Edits to a nanobody modelled against a cytochrome c oxidase copper chaperone

The starting design is a 121-residue nanobody whose three CDR loops and adjoining framework lie against helices and loops of the cytochrome c oxidase copper chaperone of Dendrobium catenatum. All structures and binding outcomes here are computed predictions, and none comes from an assay.

Target sequence: MPGTPAISQTALTTEPDSNPKPKKNICCACPETRKLRDECIIEHGESACTKWIEAHKQCLRAEGFNVL

Starting design: QVQLQESGGGLVQAGGSLRLSCAASGTTYIILDMGWYRQAPGKEREFVAAILLGGITVYADSVKGRFTISRDNAKNTVYLQMNSLKPEDTAVYYCAVATSGGGYGGDFDYWGQGTQVTVSS

Structure prediction before any mutation:
């Protein structure tokens, strides 16, 4: 068990920002909360979907958008 | 195919107001998100404002407090009321929409051809 078996494990190192996604367009930021909002509003109407609307707002604010 | 018809651009003195409109037609898909971008000569296109499904409104810092976005869902039309205009607001303004028939990440599904706004000092 020499101390040089690390080559294959170190090749699997995951960088936290190795795959940055530019937040160029508001339409496409936060795709998970967008999908939840869209599916809820399309099926149940806007008034029934406050939770998902707020979740999407929170995600967009975290991405740097000035959400009112 | 979705057609976006922009209107309301023009020449205005600094301090003045304009109201842009963009009507989406030619689709049975639901219009989800609508927004405005602008591009001045020699600059990158920049985000101005958006009104998203659920009534979420978002503004760029440079226009917050001066511009107001709204929409009329019965007409599939988005509006941008631009008050207290400055020469720095001079640009081509583009309407953009995302629809329920889209799904590709990274961009709006349809873009208008743009309307010129010129603010003279």
């Amino acid at each position: 068990m020499p101390g040089t078996p690390a080559i294959s494990q170190t090749a699997l190192t995951t960088e936290p920002d190795s795959n940055p996604k530019p937040k160029k367009n508001i339409c496409c930021a936060c795709p998970e909360t967008r999908k939840l909002r869209d599916e809820c509003i399309i099926e149940h109407g806007e008034s029934a979907c406050t939770k998902w609307i707020e979740a999407h707002k929170q995600c967009l604010r975290a991405e740097g958008f000035n959400v009112l | 195919q979705v057609q976006l018809q922009e209107s309301g651009g023009g020449l205005v003195q600094a301090g003045g107001s304009l109201r842009l409109s963009c009507a989406a037609s030619g689709t049975t898909y639901i219009i989800l998100d609508m927004g405005w971008y602008r591009q001045a000569p020699g600059k990158e296109r920049e985000f101005v404002a958006a009104i998203l499904l659920g009534g979420i409104t978002v503004y760029a810092d440079s226009v917050k407090g001066r511009f107001t976005i709204s929409r009329d869902n019965a007409k599939n039309t988005v509006y941008l009321q631009m008050n207290s205009l400055k020469p720095e607001d001079t640009a081509v303004y583009y309407c953009a929409v995302a629809t329920s028939g889209g799904g590709y990440g990274g961009d709006f599904d349809y873009w208008g051809q743009g309307t010129q706004v010129t603010v003279s000092s």

Numbering is sequential along each chain, not by an antibody scheme, and residues are the binder's unless assigned to the target. In CDR1, Asp33 forms salt bridges with target Arg34 and Arg37. CDR2 rests on the helices and pairs its backbone with target Asn66 and Leu68, while CDR3 and the framework meet the target loop around Ile26. Each design is compared with the baseline, the best sequence so far.

The first design changes leucine 32, which grazes target Arg34, Asp38 and Ile42, to aspartate. Predicted affinity falls. Asp32 forms a salt bridge with target Arg34 but lies near target Asp38, and that repulsion may outweigh the gain.

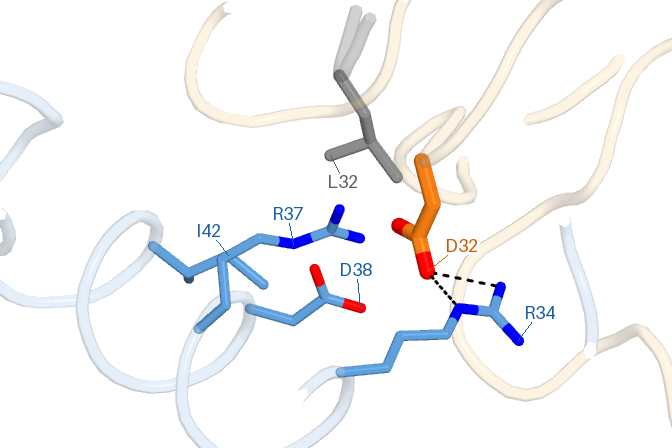
Leucine 32 (gray) to aspartate (orange), with target Arg34, Arg37, Asp38 and Ile42 in blue. These views use one predicted model apiece and draw its polar contacts as dashes; only those that persist from model to model count as bonds in the text.

Leu53 lies against target Arg37, Asp38 and Ile41. Changing leucine 53 to aspartate is predicted to be deleterious. The backbone hydrogen bond to target Arg37 survives, but packing shrinks to target Ile41, and target Asp38 probably repels the new carboxylate.

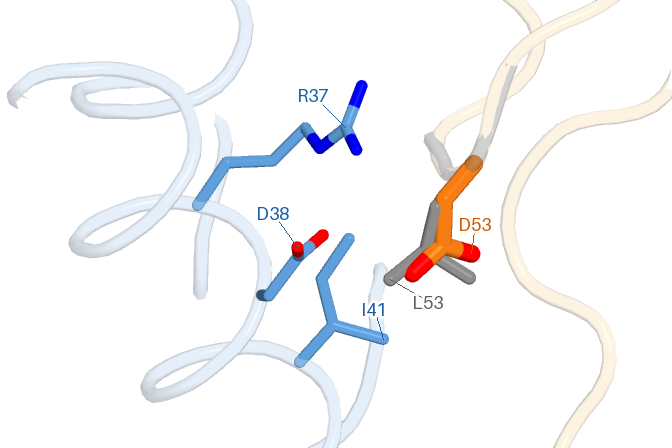
Leucine 53 to aspartate, with target Arg37, Asp38 and Ile41.

In CDR3, phenylalanine 108, resting on target Ile26 and Cys27, becomes tyrosine. The edit is predicted to be neutral and is not kept. The ring now meets target Asn25 and Cys27, apparently an even trade.

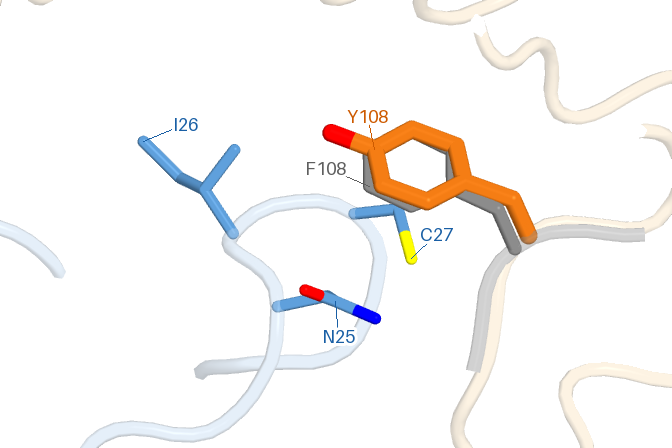
Phenylalanine 108 to tyrosine, with target Asn25, Ile26 and Cys27.

The next design combines leucine 32 to tyrosine, glycine 54 to tyrosine, threonine 57 to asparagine and aspartate 107 to tyrosine. Leu32 and Gly54 skim the helices, Thr57 pairs its backbone with target Leu68, and Asp107 hydrogen-bonds to target Asn25. Predicted affinity is far lower. The complex cannot be placed reliably, so contacts offer no explanation.

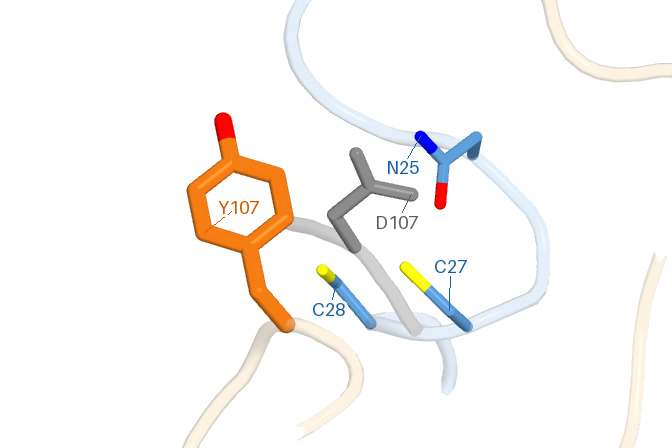
Aspartate 107 to tyrosine, with target Asn25, Cys27 and Cys28.

In CDR2, Val58 contacts target Ile26, Phe65 and Val67. Changing valine 58 to alanine is predicted to be strongly advantageous, and this design becomes the baseline. Ala58 retains only target Val67, but Ala50 now reaches target Ile26 and Tyr37 settles against target Asn25. The smaller side chain may let this face seat more closely.

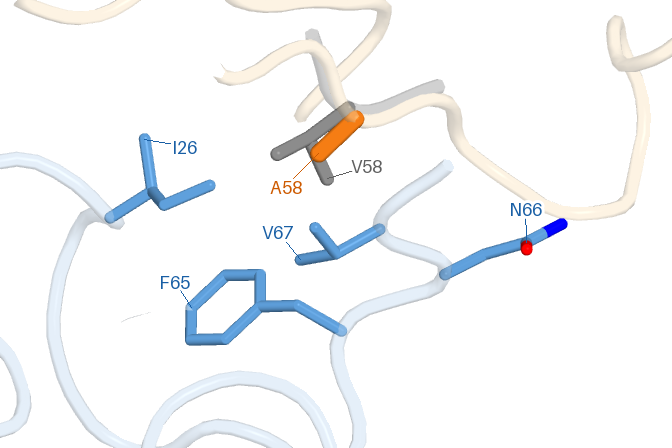
Valine 58 to alanine, with target Ile26, Phe65 and Val67.

Isoleucine 30 to arginine is next paired with alanine 98 to arginine. Ile30 leans on target Ile42, and Ala98 just reaches target Cys27 and Arg34. Predicted affinity rises, and both edits are carried forward. Arg30 makes little contact, whereas Arg98 lies along target Arg34 and forms a salt bridge with target Asp38. This may offset the nearby positive charges of target Arg34 and Arg37, though neither edit is tested alone.

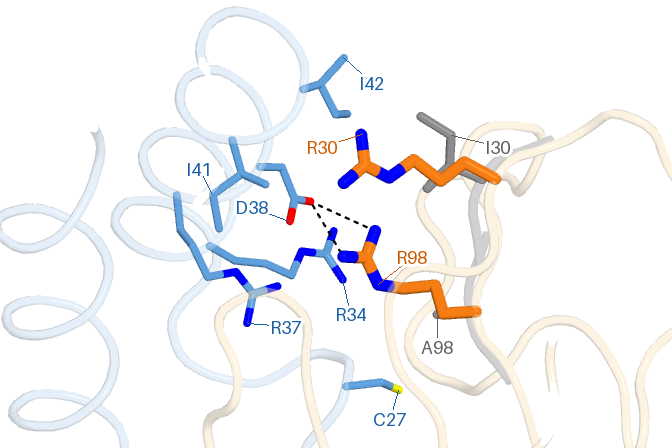
Alanine 98 and isoleucine 30 to arginine, with target Arg34, Asp38 and Ile42.

Glycine 54 to aspartate comes with glycine 106 to serine. Gly54 brushes target Ile41, Glu46 and Ile53, and Gly106 target Asn25 and Cys28. The pair is predicted to be severely damaging. No dependable pose emerges. Both designs replacing Gly54 share this fate, hinting at limited room there, but both contain other edits.

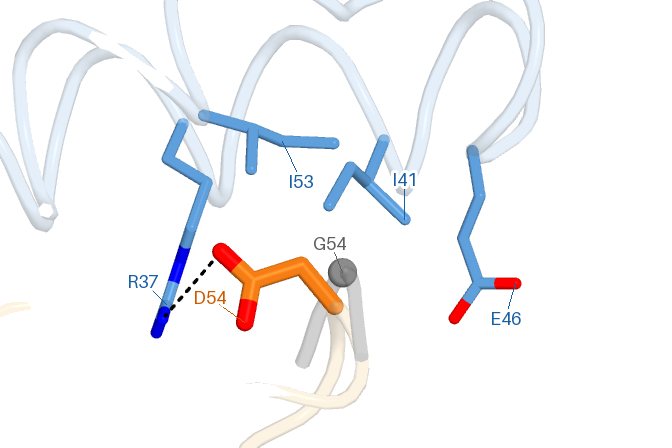
Glycine 54 to aspartate, with target Ile41, Glu46 and Ile53.

Another design joins glycine 55 to serine, serine 100 to leucine, glycine 106 to aspartate and phenylalanine 108 to tyrosine. Beforehand, the glycines make only glancing contact, Ser100 has no steady partner, and Phe108 sits on target Asn25 and Cys27. The design is expected to be a stronger binder and becomes the baseline. Ser55 hydrogen-bonds to target Glu46, Asp106 forms a salt bridge with target Lys24, Leu100 grazes target Ile42, and Tyr108 keeps the ring's partners. The polar additions plausibly help, but their shares are unresolved.

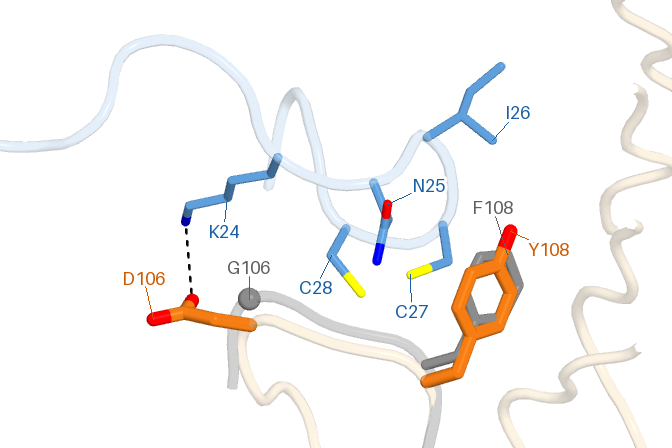
Phenylalanine 108 to tyrosine and glycine 106 to aspartate near target Lys24, Asn25 and Cys27, with the old binder laid onto the new pose.

Arginine 98, paired with target Asp38 and close to target Arg34 and Arg37, is then changed to glutamate. Predicted affinity falls sharply. Glu98 gains a salt bridge with target Arg34, but the bridge to target Asp38 disappears and Phe47 leaves target Ile26. Arginine's reach and packing seem to matter more than relief from like charges.

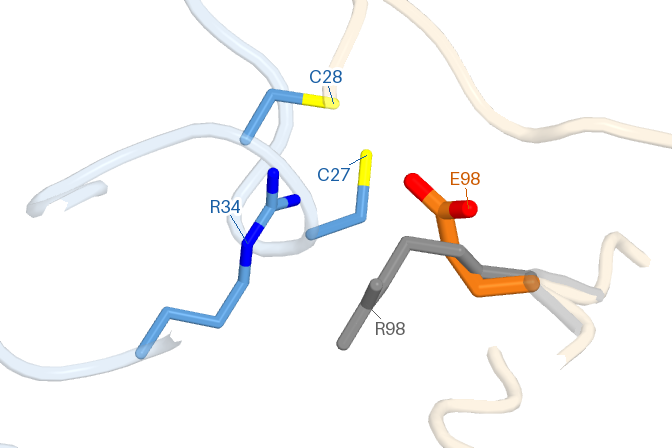
Arginine 98 to glutamate near target Cys27, Cys28 and Arg34, with the old binder laid onto the new pose.

Arginine 98 to glutamate also appears with tyrosine 104 to serine, aspartate 106 to glycine and aspartate 107 to tyrosine. In the baseline, Tyr104 covers target Arg34 and Lys35, and the aspartates engage target Lys24 and Asn25. This is expected to be a much weaker binder. Tyr107 moves to target Arg34 and Asp38, but positions 104, 106 and 108 lose their contacts, suggesting a loosened CDR3.

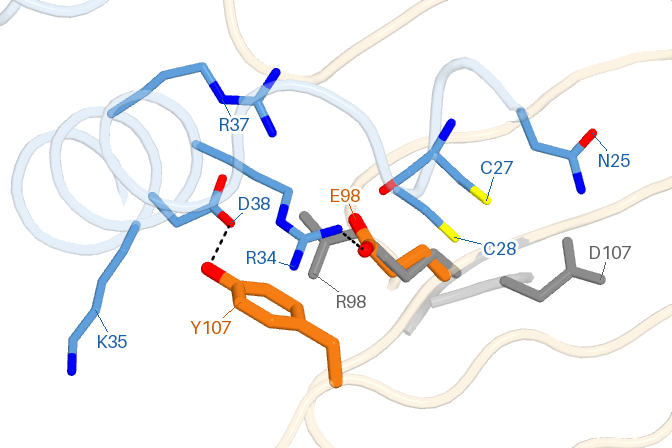
Arginine 98 to glutamate and aspartate 107 to tyrosine, with target Asn25, Arg34 and Asp38.

Next come serine 55 to isoleucine, tyrosine 59 to aspartate, glycine 105 to serine and aspartate 106 to arginine. Ser55, Tyr59 and Asp106 engage target Glu46, Leu68 and Lys24 respectively, while Gly105 skims target Cys28 and Arg34. The set is predicted to be highly deleterious. The hydrogen bond to target Glu46, the packing against target Leu68 and the bridge to target Lys24 vanish, as does the bond from Leu53 to target Arg37. These losses probably add up.

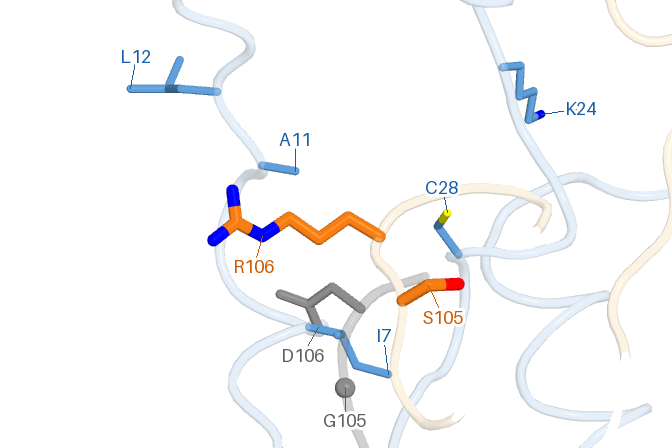
Aspartate 106 to arginine and glycine 105 to serine, with target Lys24 and Cys28.

Leucine 52 to glycine accompanies leucine 100 to isoleucine. Leu52 presses against target Ile26, and Leu100 lightly meets target Ile42. Predicted affinity is lower. Ile100 contacts target Ile42 more fully, but Gly52 cannot cover target Ile26, which is the likelier cause.

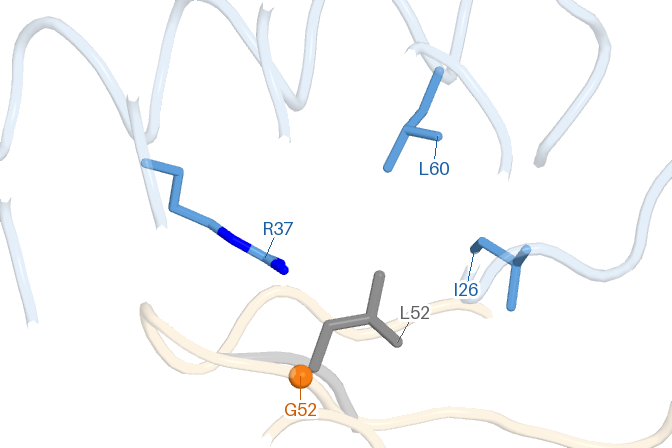
Leucine 52 to glycine, with target Ile26, Arg37 and Leu60.

A further design combines leucine 53 to threonine, threonine 57 to proline, tyrosine 104 to serine and aspartate 107 to tyrosine. The old residues meet, in order, target Asp38 and Ile41, Leu68, Arg34 and Lys35, and Asn25. Predicted affinity falls steeply. Thr53 and Pro57 retain backbone hydrogen bonds, but Ser104 disengages, Tyr107 loses target Asn25, and Asp106 loses its salt bridge. The damage may therefore lie mainly in CDR3.

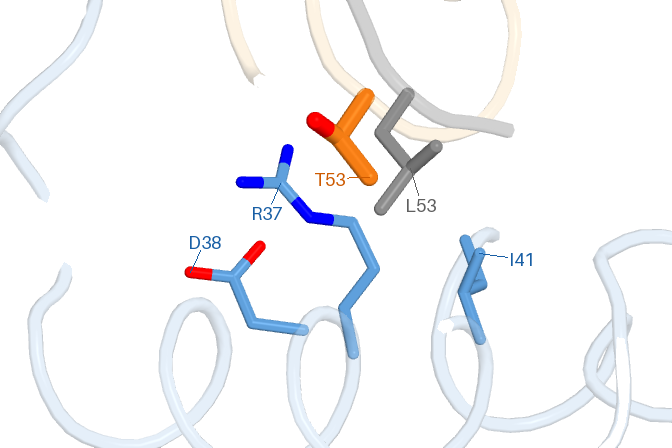
Leucine 53 to threonine, with target Arg37, Asp38 and Ile41.

Tyr108 rests on target Asn25 and Cys27. Changing tyrosine 108 to tryptophan is predicted to be tolerated, without gain, and the baseline stands. Trp108 keeps the same partners, suggesting that the site accepts aromatic rings of different sizes.

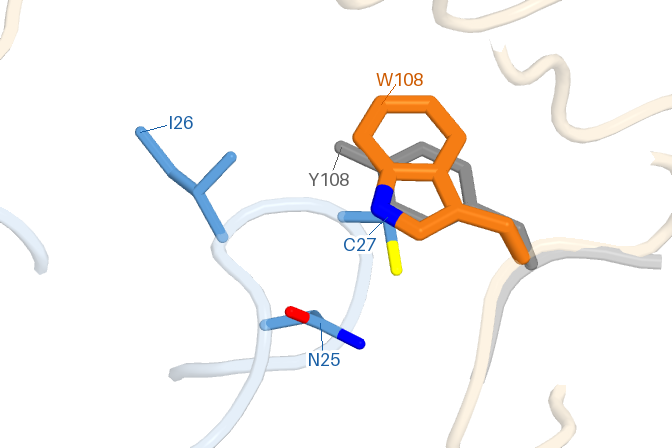
Tyrosine 108 to tryptophan, with target Asn25, Ile26 and Cys27.

Aspartate 33, salt-bridged to target Arg37, becomes glutamate. The edit is predicted to be damaging. The bridge persists, but the longer side chain brings its charge near target Asp38, probably adding repulsion.

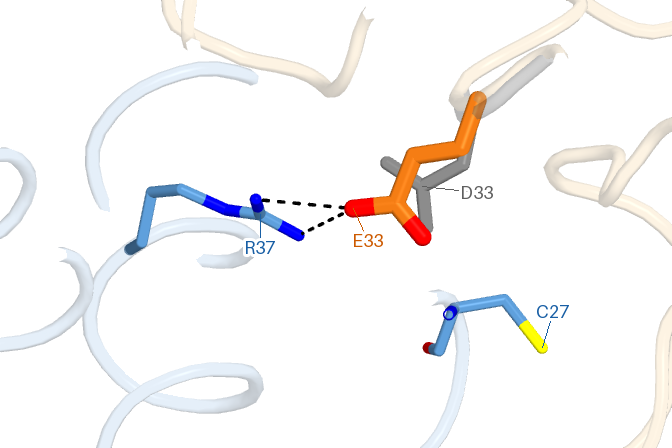
Aspartate 33 to glutamate, with target Cys27 and Arg37.

Leucine 53 to threonine is also paired with aspartate 106 to asparagine. Leu53 lies on target Asp38 and Ile41, and Asp106 pairs with target Lys24. Predicted affinity is about unchanged, and neither edit is kept. Thr53 contacts target Arg37 and Ile41, and Asn106 hydrogen-bonds to target Lys24, so both appear to be adequate substitutes.

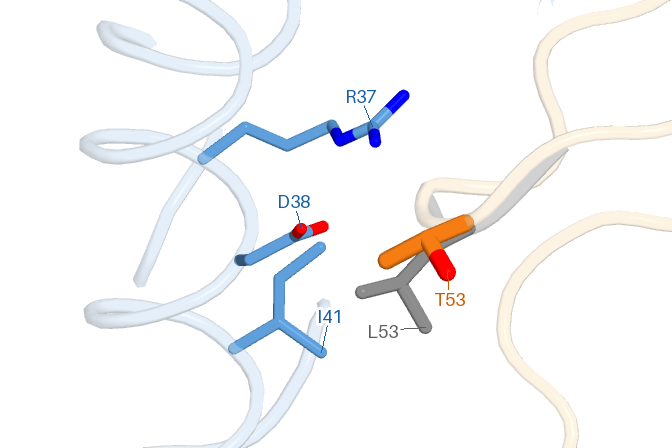
Leucine 53 to threonine, with target Arg37, Asp38 and Ile41.

The best design overall carries Arg30, Ser55, Ala58, Arg98, Leu100, Asp106 and Tyr108. Its interface is modelled confidently, and its predicted affinity is far higher than that of the start.

Final design: QVQLQESGGGLVQAGGSLRLSCAASGTTYRILDMGWYRQAPGKEREFVAAILLGSITAYADSVKGRFTISRDNAKNTVYLQMNSLKPEDTAVYYCAVRTLGGGYGDDYDYWGQGTQVTVSS

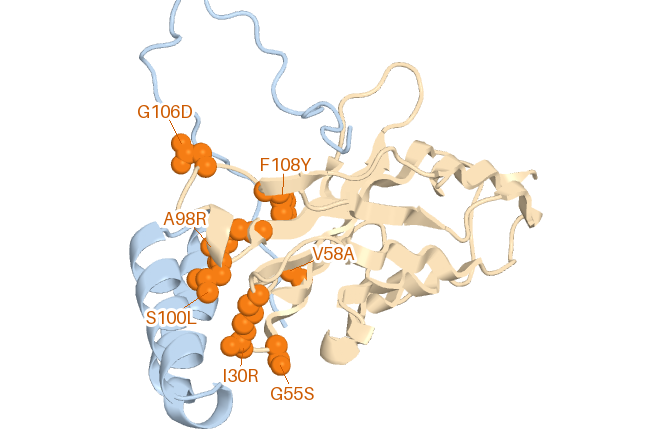
The final complex, with the target pale blue, the binder pale orange and side chains that differ from the start as orange spheres.

Against this target, the predictions favor a small alanine at 58, with hydrophobic Phe47 and Leu52 over target Ile26 and a leucine, or perhaps threonine, at 53. The best design also retains Ile56 against a target helix and the backbone pairing of positions 57 and 59 with the target's C-terminus. At the charged helix, the favored residues are a short aspartate at 33 for target Arg37, arginine at 98 for target Asp38 and probably tyrosine at 104. Phenylalanine, tyrosine and tryptophan all serve at 108. Combined edits suggest polar partners at 55, 106 and 107 for target Glu46, Lys24 and Asn25. The predictions disfavor acidic side chains near target Asp38, even when they make a salt bridge, and glutamate at 98. Less certainly, they argue against replacing Gly54 or removing several CDR3 contacts together.